# Designing a nanobody against the KH-like domain of Der

The target is the KH-like domain of the GTPase Der from *Parasynechococcus marenigrum*.

Target sequence: RRVSTSVVNEVLKEALSWRSPPTTRGGRQGRLYYGTQVASRPPSFTLFVNDPKLFGDTYRRYVERQIREGLGFDGTPVKLYWRGKQ

Starting nanobody, numbered sequentially along the chain: QVQLVESGGGLVQAGGSLRLSCAASGFTARIYIMAWYRQAPGKEREWVAAIFSNNGTTKYADSVKGRFTISRDNAKNTVYLQMNSLKPEDTAVYYCYVLSDSSYWGQGTQVTVSA

Predicted complex (target, then binder):
Amino acid sequence: RRVSTSVVNEVLKEALSWRSPPTTRGGRQGRLYYGTQVASRPPSFTLFVNDPKLFGDTYRRYVERQIREGLGFDGTPVKLYWRGKQ
Amino acid sequence: QVQLVESGGGLVQAGGSLRLSCAASGFTARIYIMAWYRQAPGKEREWVAAIFSNNGTTKYADSVKGRFTISRDNAKNTVYLQMNSLKPEDTAVYYCYVLSDSSYWGQGTQVTVSA
Repeated sequence: RRVSTSVVNEVLKEALSWRSPPTTRGGRQGRLYYGTQVASRPPSFTLFVNDPKLFGDTYRRYVERQIREGLGFDGTPVKLYWRGKQ
Repeated sequence: QVQLVESGGGLVQAGGSLRLSCAASGFTARIYIMAWYRQAPGKEREWVAAIFSNNGTTKYADSVKGRFTISRDNAKNTVYLQMNSLKPEDTAVYYCYVLSDSSYWGQGTQVTVSA
């Protein structure tokens, strides 16, 4: 099943609103600019961020869970690809 | 046409309760999220609670956990916010939100909590 980019981004916006990425010791915080679905089998999403290293494993799992539950992929593996923006 | 109509707001003393309702109509696309937001004068709109349509999972802002309960009926056309143990800090316009093929917002209902 494919989900429109606008819906994907609204779920991502809500997820970040509910729980912000942690801020590093240097005061830098992860920022998510945009996401889109890039595959359906399994559902796979590319997330464009300022710096993928600012999104630790715990936070990545949080976002993954929000996408899976929010977009109705419960019981399905979901893949997230975290890419830095040029 | 899509409509979101909030009701149930009003004036209540601190410690009291209110139940907000949001009647949703005109949706033909899948509904993903139903939620409540609020905006106090001079502040940014803030998220309060959400319910995922797929599995019924509920989520709450820390400021309302244990006091507010979001729910919806089995027909999925109405979402509720039960607000207990209200505080003056809860005073705001409360907005219904639905994510479907787009984001949809209600007109807002005023909640005023007097000391």

Nothing here was measured in a lab: the structures and the effects of the mutations are all computed predictions.

## CDR1, CDR2 and the target's E69–D74 stretch

The first design combines Y32N, N54G and Y97H, and is a far poorer predicted binder than the start. In the starting nanobody, Y32 of CDR1 rests on the target's V7 and L71, N54 of CDR2 lies against G72 and hydrogen-bonds to D74, and Y97 of CDR3 leans on E14. All three replacements are smaller, so lost packing is plausible, but the model cannot place this variant reliably. The start remains the running best.

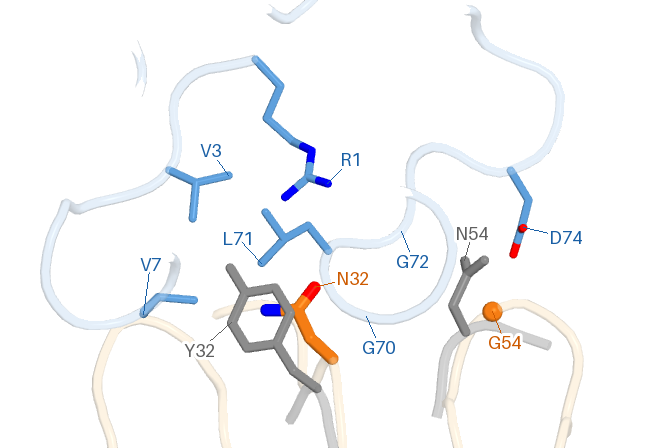
Y32N and N54G, with the old side chains in gray, the new in orange, and target residues including V7, L71, G72 and D74 in blue. Only one of the repeated predictions is pictured each time, with dashes for its possible hydrogen bonds; some don't hold up in repeat predictions, and the text doesn't count them.

With N54R, T57A and D101S, predicted binding is greatly reduced. The binder's T57 only grazes target E69, and its D101 only brushes S6 and V7, which leaves N54 as the natural suspect. Arginine might seem suited to the acidic D74, but there is no trustworthy complex in which to check.

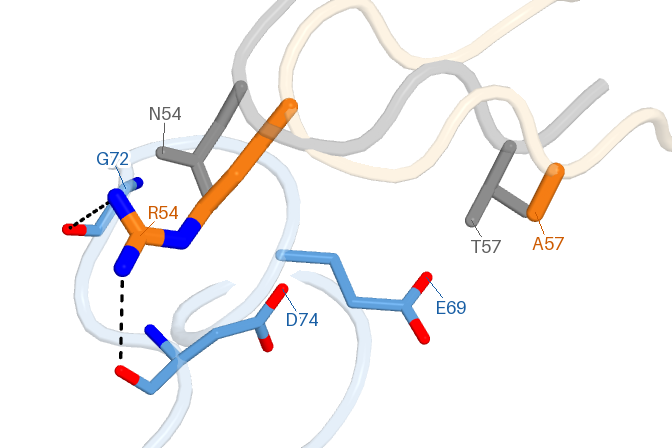
N54R and T57A with target E69, G72 and D74.

Y32L with N54Q is predicted to destabilize the complex severely. Leucine keeps a hydrophobic group for the target's V7 and L71 but gives up the broad ring, while glutamine carries the amide one carbon farther out. The binding mode becomes uncertain, and either mutation could be responsible.

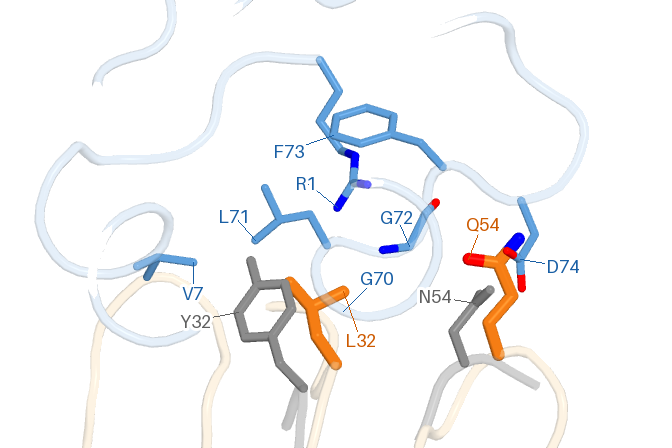
N54Q and Y32L with target V7, L71, G72, F73 and D74.

F52K, N54H and K59T together make a poorer predicted binder. The nanobody's F52 sits against target W18, E69 and G70, and its K59 lies along W18, near the like charge of R65. Replacing a packed ring with a charged chain may be costly, though without a dependable pose this is only inference.

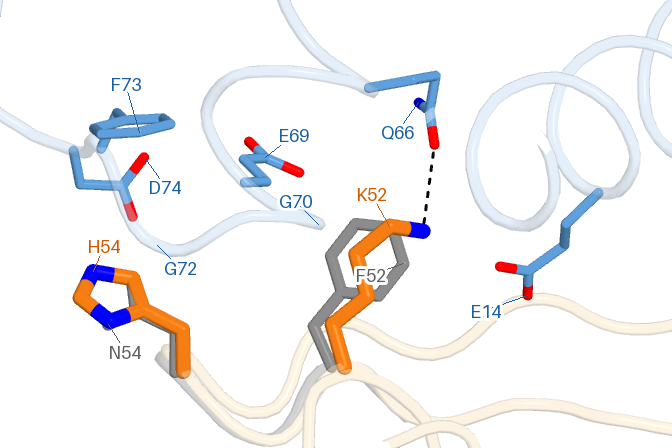
F52K and N54H with target Q66, E69, G70, G72 and D74.

Predicted affinity decreases sharply with F52L, N54S and S100K. Leucine offers the target's W18 less flat surface than phenylalanine, and serine has less reach toward D74 than asparagine. The binder's S100 made only a glancing contact with target V7. Again, no convincing complex forms.

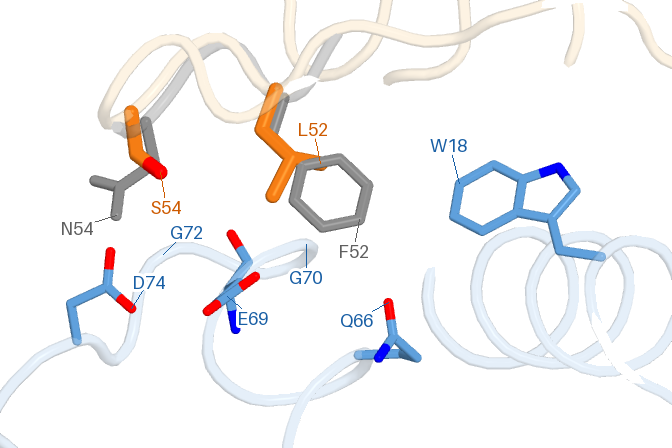
F52L and N54S, laid onto the starting pose, with target W18, E69, G70, G72 and D74.

A design with R30L, K59E and S103Q is much less likely to bind, by the model. It removes two apparent repulsions, binder R30 near target R1 and binder K59 near target R65. However, it also brings an acid toward the target's E69 and replaces the serine that hydrogen-bonds to E10. The placement is too uncertain to tell which matters.

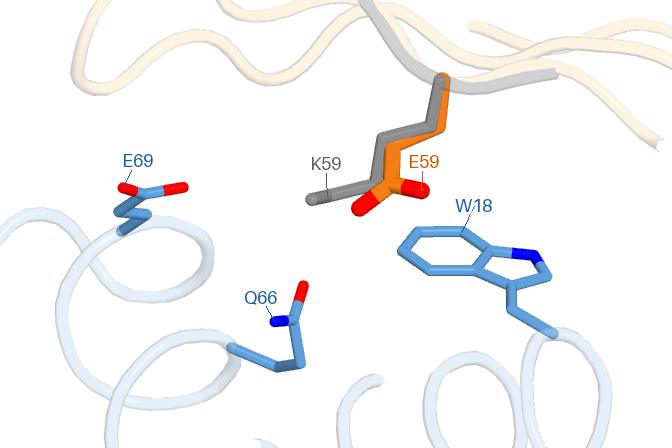
K59E, laid onto the starting pose, with target W18, Q66 and E69.

Y32W, F52A and S103I are predicted to weaken the complex greatly. Alanine strips away the ring that meets target W18, isoleucine cannot hydrogen-bond to E10, and tryptophan asks for more room beside V7 and L71. The model settles on no reliable arrangement.

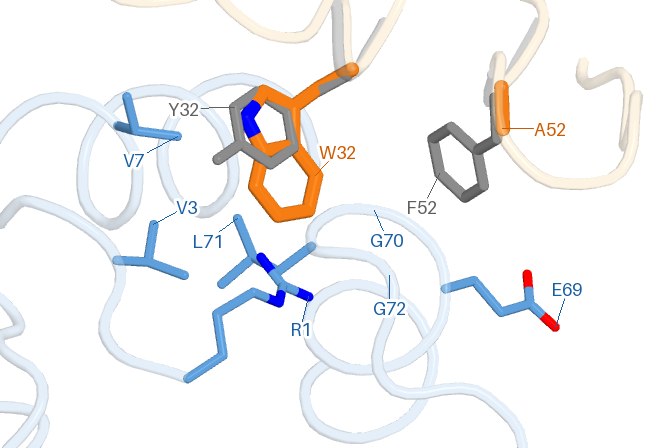
Y32W and F52A, laid onto the starting pose, with target V7, E69, G70 and L71.

The pair Y32V and K59S also yields a far poorer predicted binder, with no credible docking. Both mutations shorten side chains that lay on hydrophobic target surface, at V7 and L71 and at W18 respectively. The starting design is still the running best.

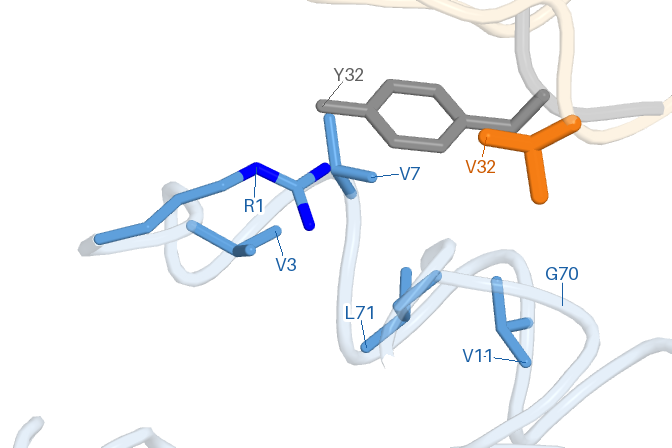
Y32V with target V3, V7, V11, G70 and L71.

## The helix face carrying E10, E14 and W18

With I33T alone, predicted binding is reduced. The binder's I33 only lightly touches target V11 and W18, and the threonine grazes E14 instead. The whole nanobody shifts, losing the hydrogen bond from its framework Y37 to E14 and the packing of K59 on W18. Isoleucine's hydrophobic bulk seems to help seat the binder despite its modest contacts.

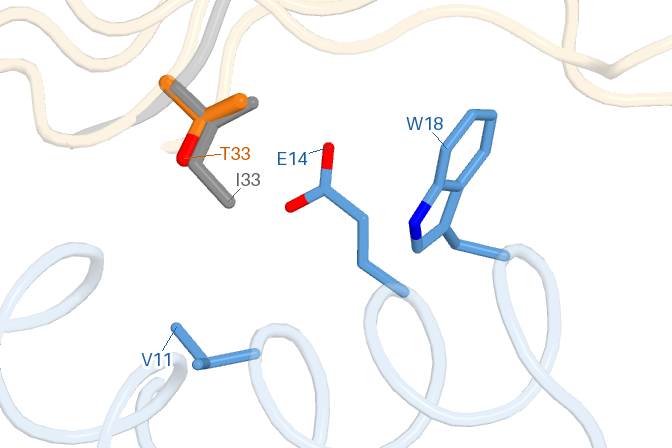
I33T with target V11, E14 and W18.

With Y97W alone, predicted affinity increases. Both rings pack against the target's E14, so the partner is unchanged. The larger indole probably covers more of the glutamate's aliphatic stem, although the contacts alone do not show why it is preferred. This design becomes the running best.

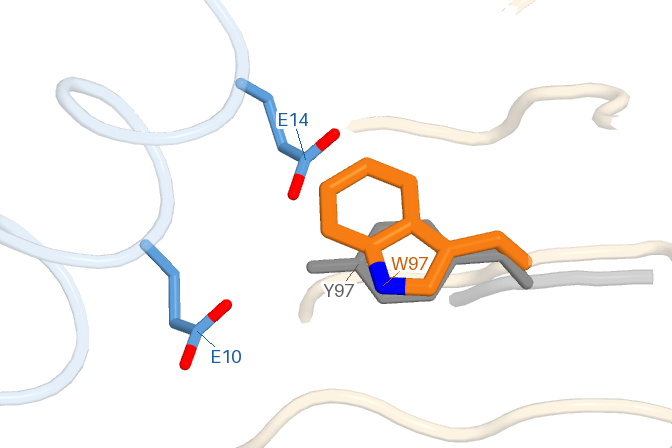
Y97W with target E10 and E14.

## The polar contacts at E69 and E10

Adding T57N and S102R gives a better predicted binder. Where threonine merely brushed the target's E69, N57 hydrogen-bonds to it, and the binder's N55 now does so as well. Amides are good donors to a carboxylate, so T57N is the likelier cause. Position 102 has no consistent target contact before or after, but the mutations are not tested separately. Both join W97 in the running best.

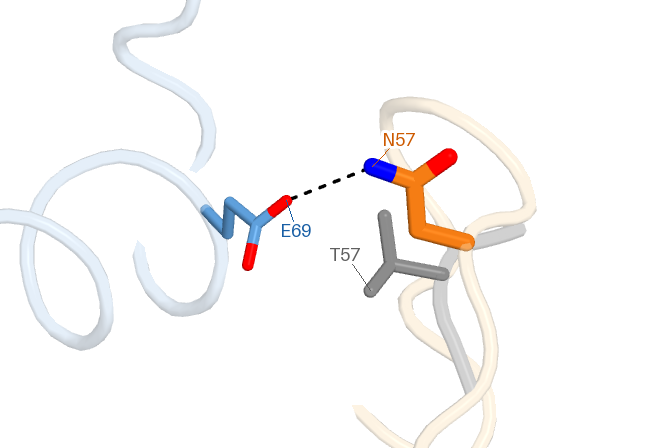
T57N with target E69.

S103I, on its own, is predicted to destabilize the complex. The serine's hydrogen bond to target E10 gives way to simple packing, leaving that carboxylate without its hydroxyl partner. Farther off, the binder's N55 loses its bond to E69 and K59 moves away from R65, suggesting a small adjustment across the interface. Serine stays.

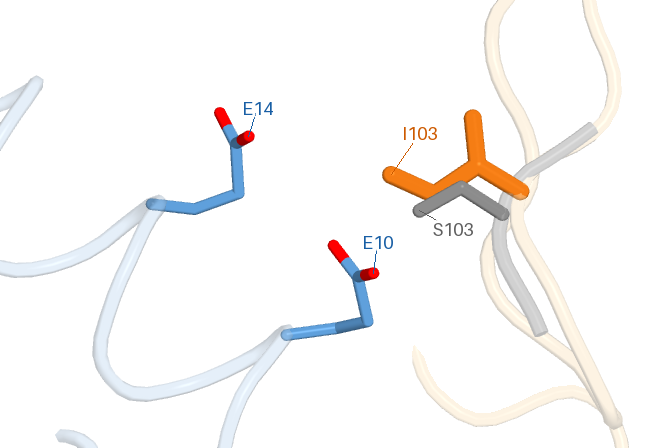
S103I with target E10 and E14.

## The aromatic patches and the R1 edge

F52L with D101E reduces predicted binding. Phenylalanine spans target W18, E69 and G70, whereas leucine keeps only E69. The binder also loses I33's packing on G70, Y37's hydrogen bond to W18 and N55's to E69, and a new bond from K59 to Q66 does not compensate. Position 101 skims S6 and V7 with either acid, so the missing ring is the more likely explanation.

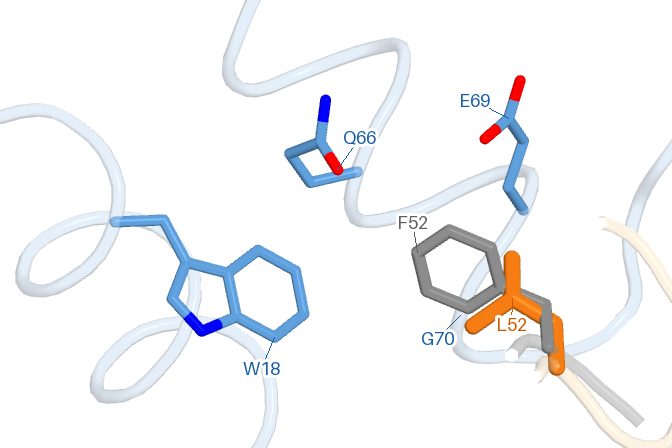
F52L with target W18, Q66, E69 and G70.

Y32R, I33M and N55Y make the nanobody far less likely to bind, by the model. Arginine brings charge to the target's hydrophobic V7 and L71, methionine replaces a branched side chain now nestled against W18 and G70, and tyrosine removes the amide that bonds to E69 and D74. Any of these could hurt, and the predicted complex is too uncertain to choose among them.

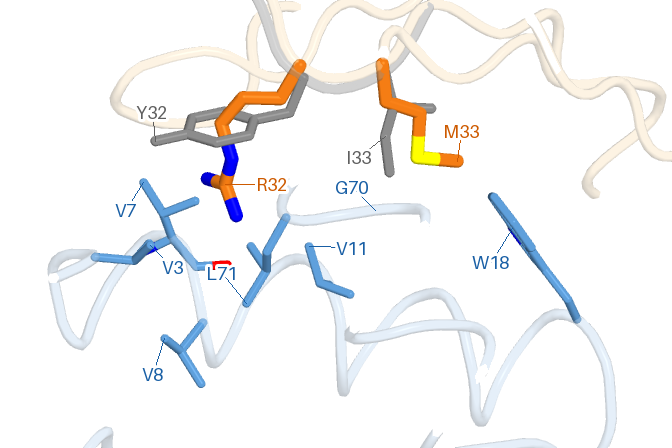
Y32R and I33M, laid onto the running best's pose, with target V7, V11, W18, G70 and L71.

Predicted affinity decreases with R30G, N54R and S100H. Glycine removes the like-charge pairing with target R1, but R54 recreates it from another position. That arginine still lies against G72, yet makes no hydrogen bond to D74, and the binder's N55 lets go of E69. H100 touches V7 as lightly as serine did. The loss plausibly comes from position 54, though it is not isolated.

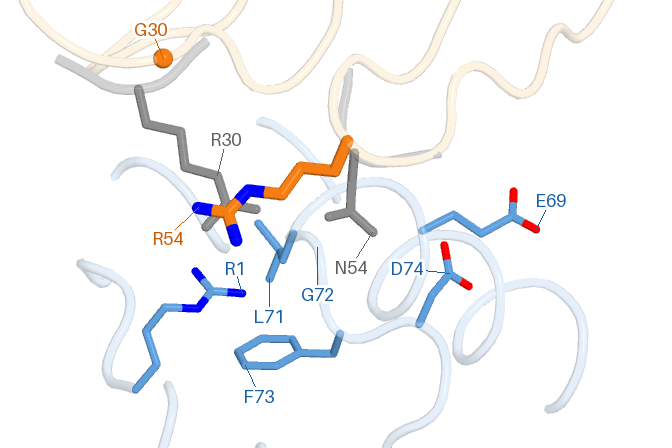
N54R and R30G with target R1, E69, G72 and D74.

R30N, Y32W and F52W produce a far poorer predicted binder. The larger rings may crowd the target around V7 and L71 and around W18 and G70, where tyrosine and phenylalanine already fit, but there is no reliable pose to confirm it. The running best still carries just Y97W, T57N and S102R.

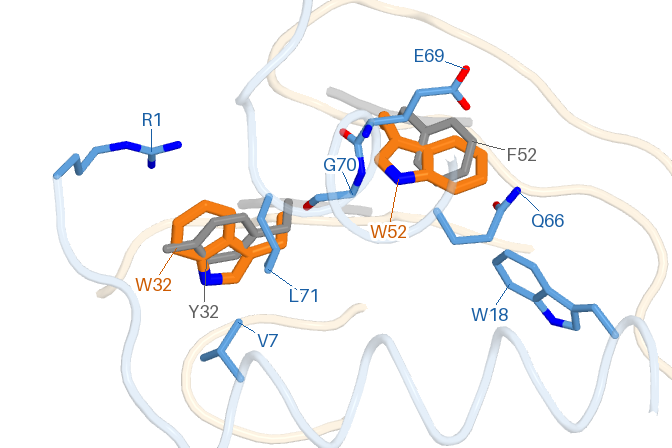
Y32W and F52W with target V7, W18, E69, G70 and L71.

## The G72–D74 loop and the R65/E69 pair

With R30Q, N54Q and K59R, predicted binding is improved. Neutral Q30 only grazes target R1, removing the repulsion there. Asparagine 54 bonded to D74; the longer Q54 hydrogen-bonds to the backbone of G72, F73 and D74 and packs against G72 and D74. R59, like the lysine before it, forms a salt bridge with E69 while sitting near R65. The gain cannot be assigned to one mutation, and all three enter the running best. N54Q fared badly alongside Y32L, which casts suspicion on that leucine, although the backgrounds differ.

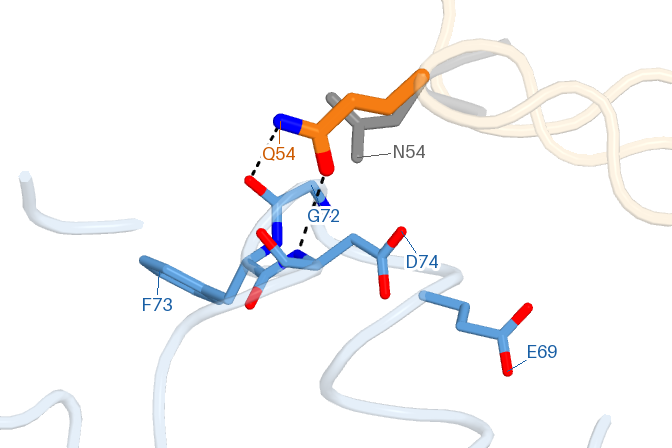
N54Q with target E69, G72, F73 and D74.

The reversion R59K is predicted to destabilize the complex. Lysine now lies on target W18, away from R65, and the salt bridge to E69 is gone. Lysine did make that bridge in the earlier background, so arginine's longer, broader headgroup may simply hold it more dependably. Here the bridge appears to be worth the nearness of R65, and R59 stays.

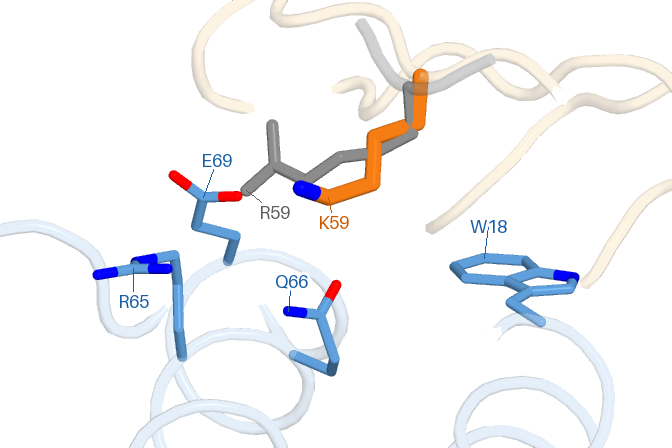
R59K with target W18, R65, Q66 and E69.

## What the target wants

The best design overall carries R30Q, N54Q, T57N, K59R, Y97W and S102R. It is a far better predicted binder than the start, with a confidently modelled interface.

Its sequence: QVQLVESGGGLVQAGGSLRLSCAASGFTAQIYIMAWYRQAPGKEREWVAAIFSQNGNTRYADSVKGRFTISRDNAKNTVYLQMNSLKPEDTAVYYCWVLSDRSYWGQGTQVTVSA

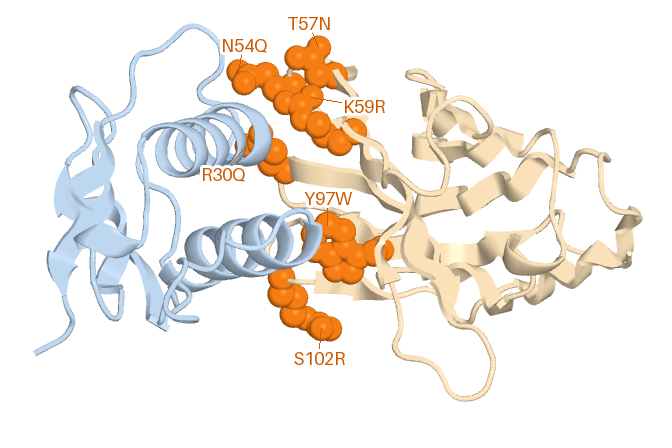
The final complex, with the target in pale blue, the nanobody in pale orange and the side chains that differ from the start as orange spheres.

The predictions favor a hydrophobic core on the target's helices. The binder's W47, A50 and F52 gather around target W18, with F52 extending to E69 and G70. Y32 covers V7, G70 and L71, I33 meets G70, and framework Y37 hydrogen-bonds to E14 and W18. In CDR3, L99 rests on E10 and W97 on E14, where tryptophan is preferred to tyrosine.

Beside that core, the predictions favor hydrogen-bond donors from CDR2: Q54 for the target's G72–D74 backbone, N55 for E69 and D74, N57 for E69, and arginine at 59 for the salt bridge to E69. A neutral residue at 30 seems to suit the neighborhood of target R1, though it is never tested alone.

They disfavor threonine at binder position 33, lysine at 59 in the best design, and isoleucine in place of S103, even though that serine's bond to E10 is not seen in the final model. Arginine at 54, close to target R1, also looks unwise. Every design that replaces Y32 or F52 is a poorer predicted binder, whether the newcomer is smaller, larger or charged. Those designs all carry other mutations too, but keeping both rings is the safer reading.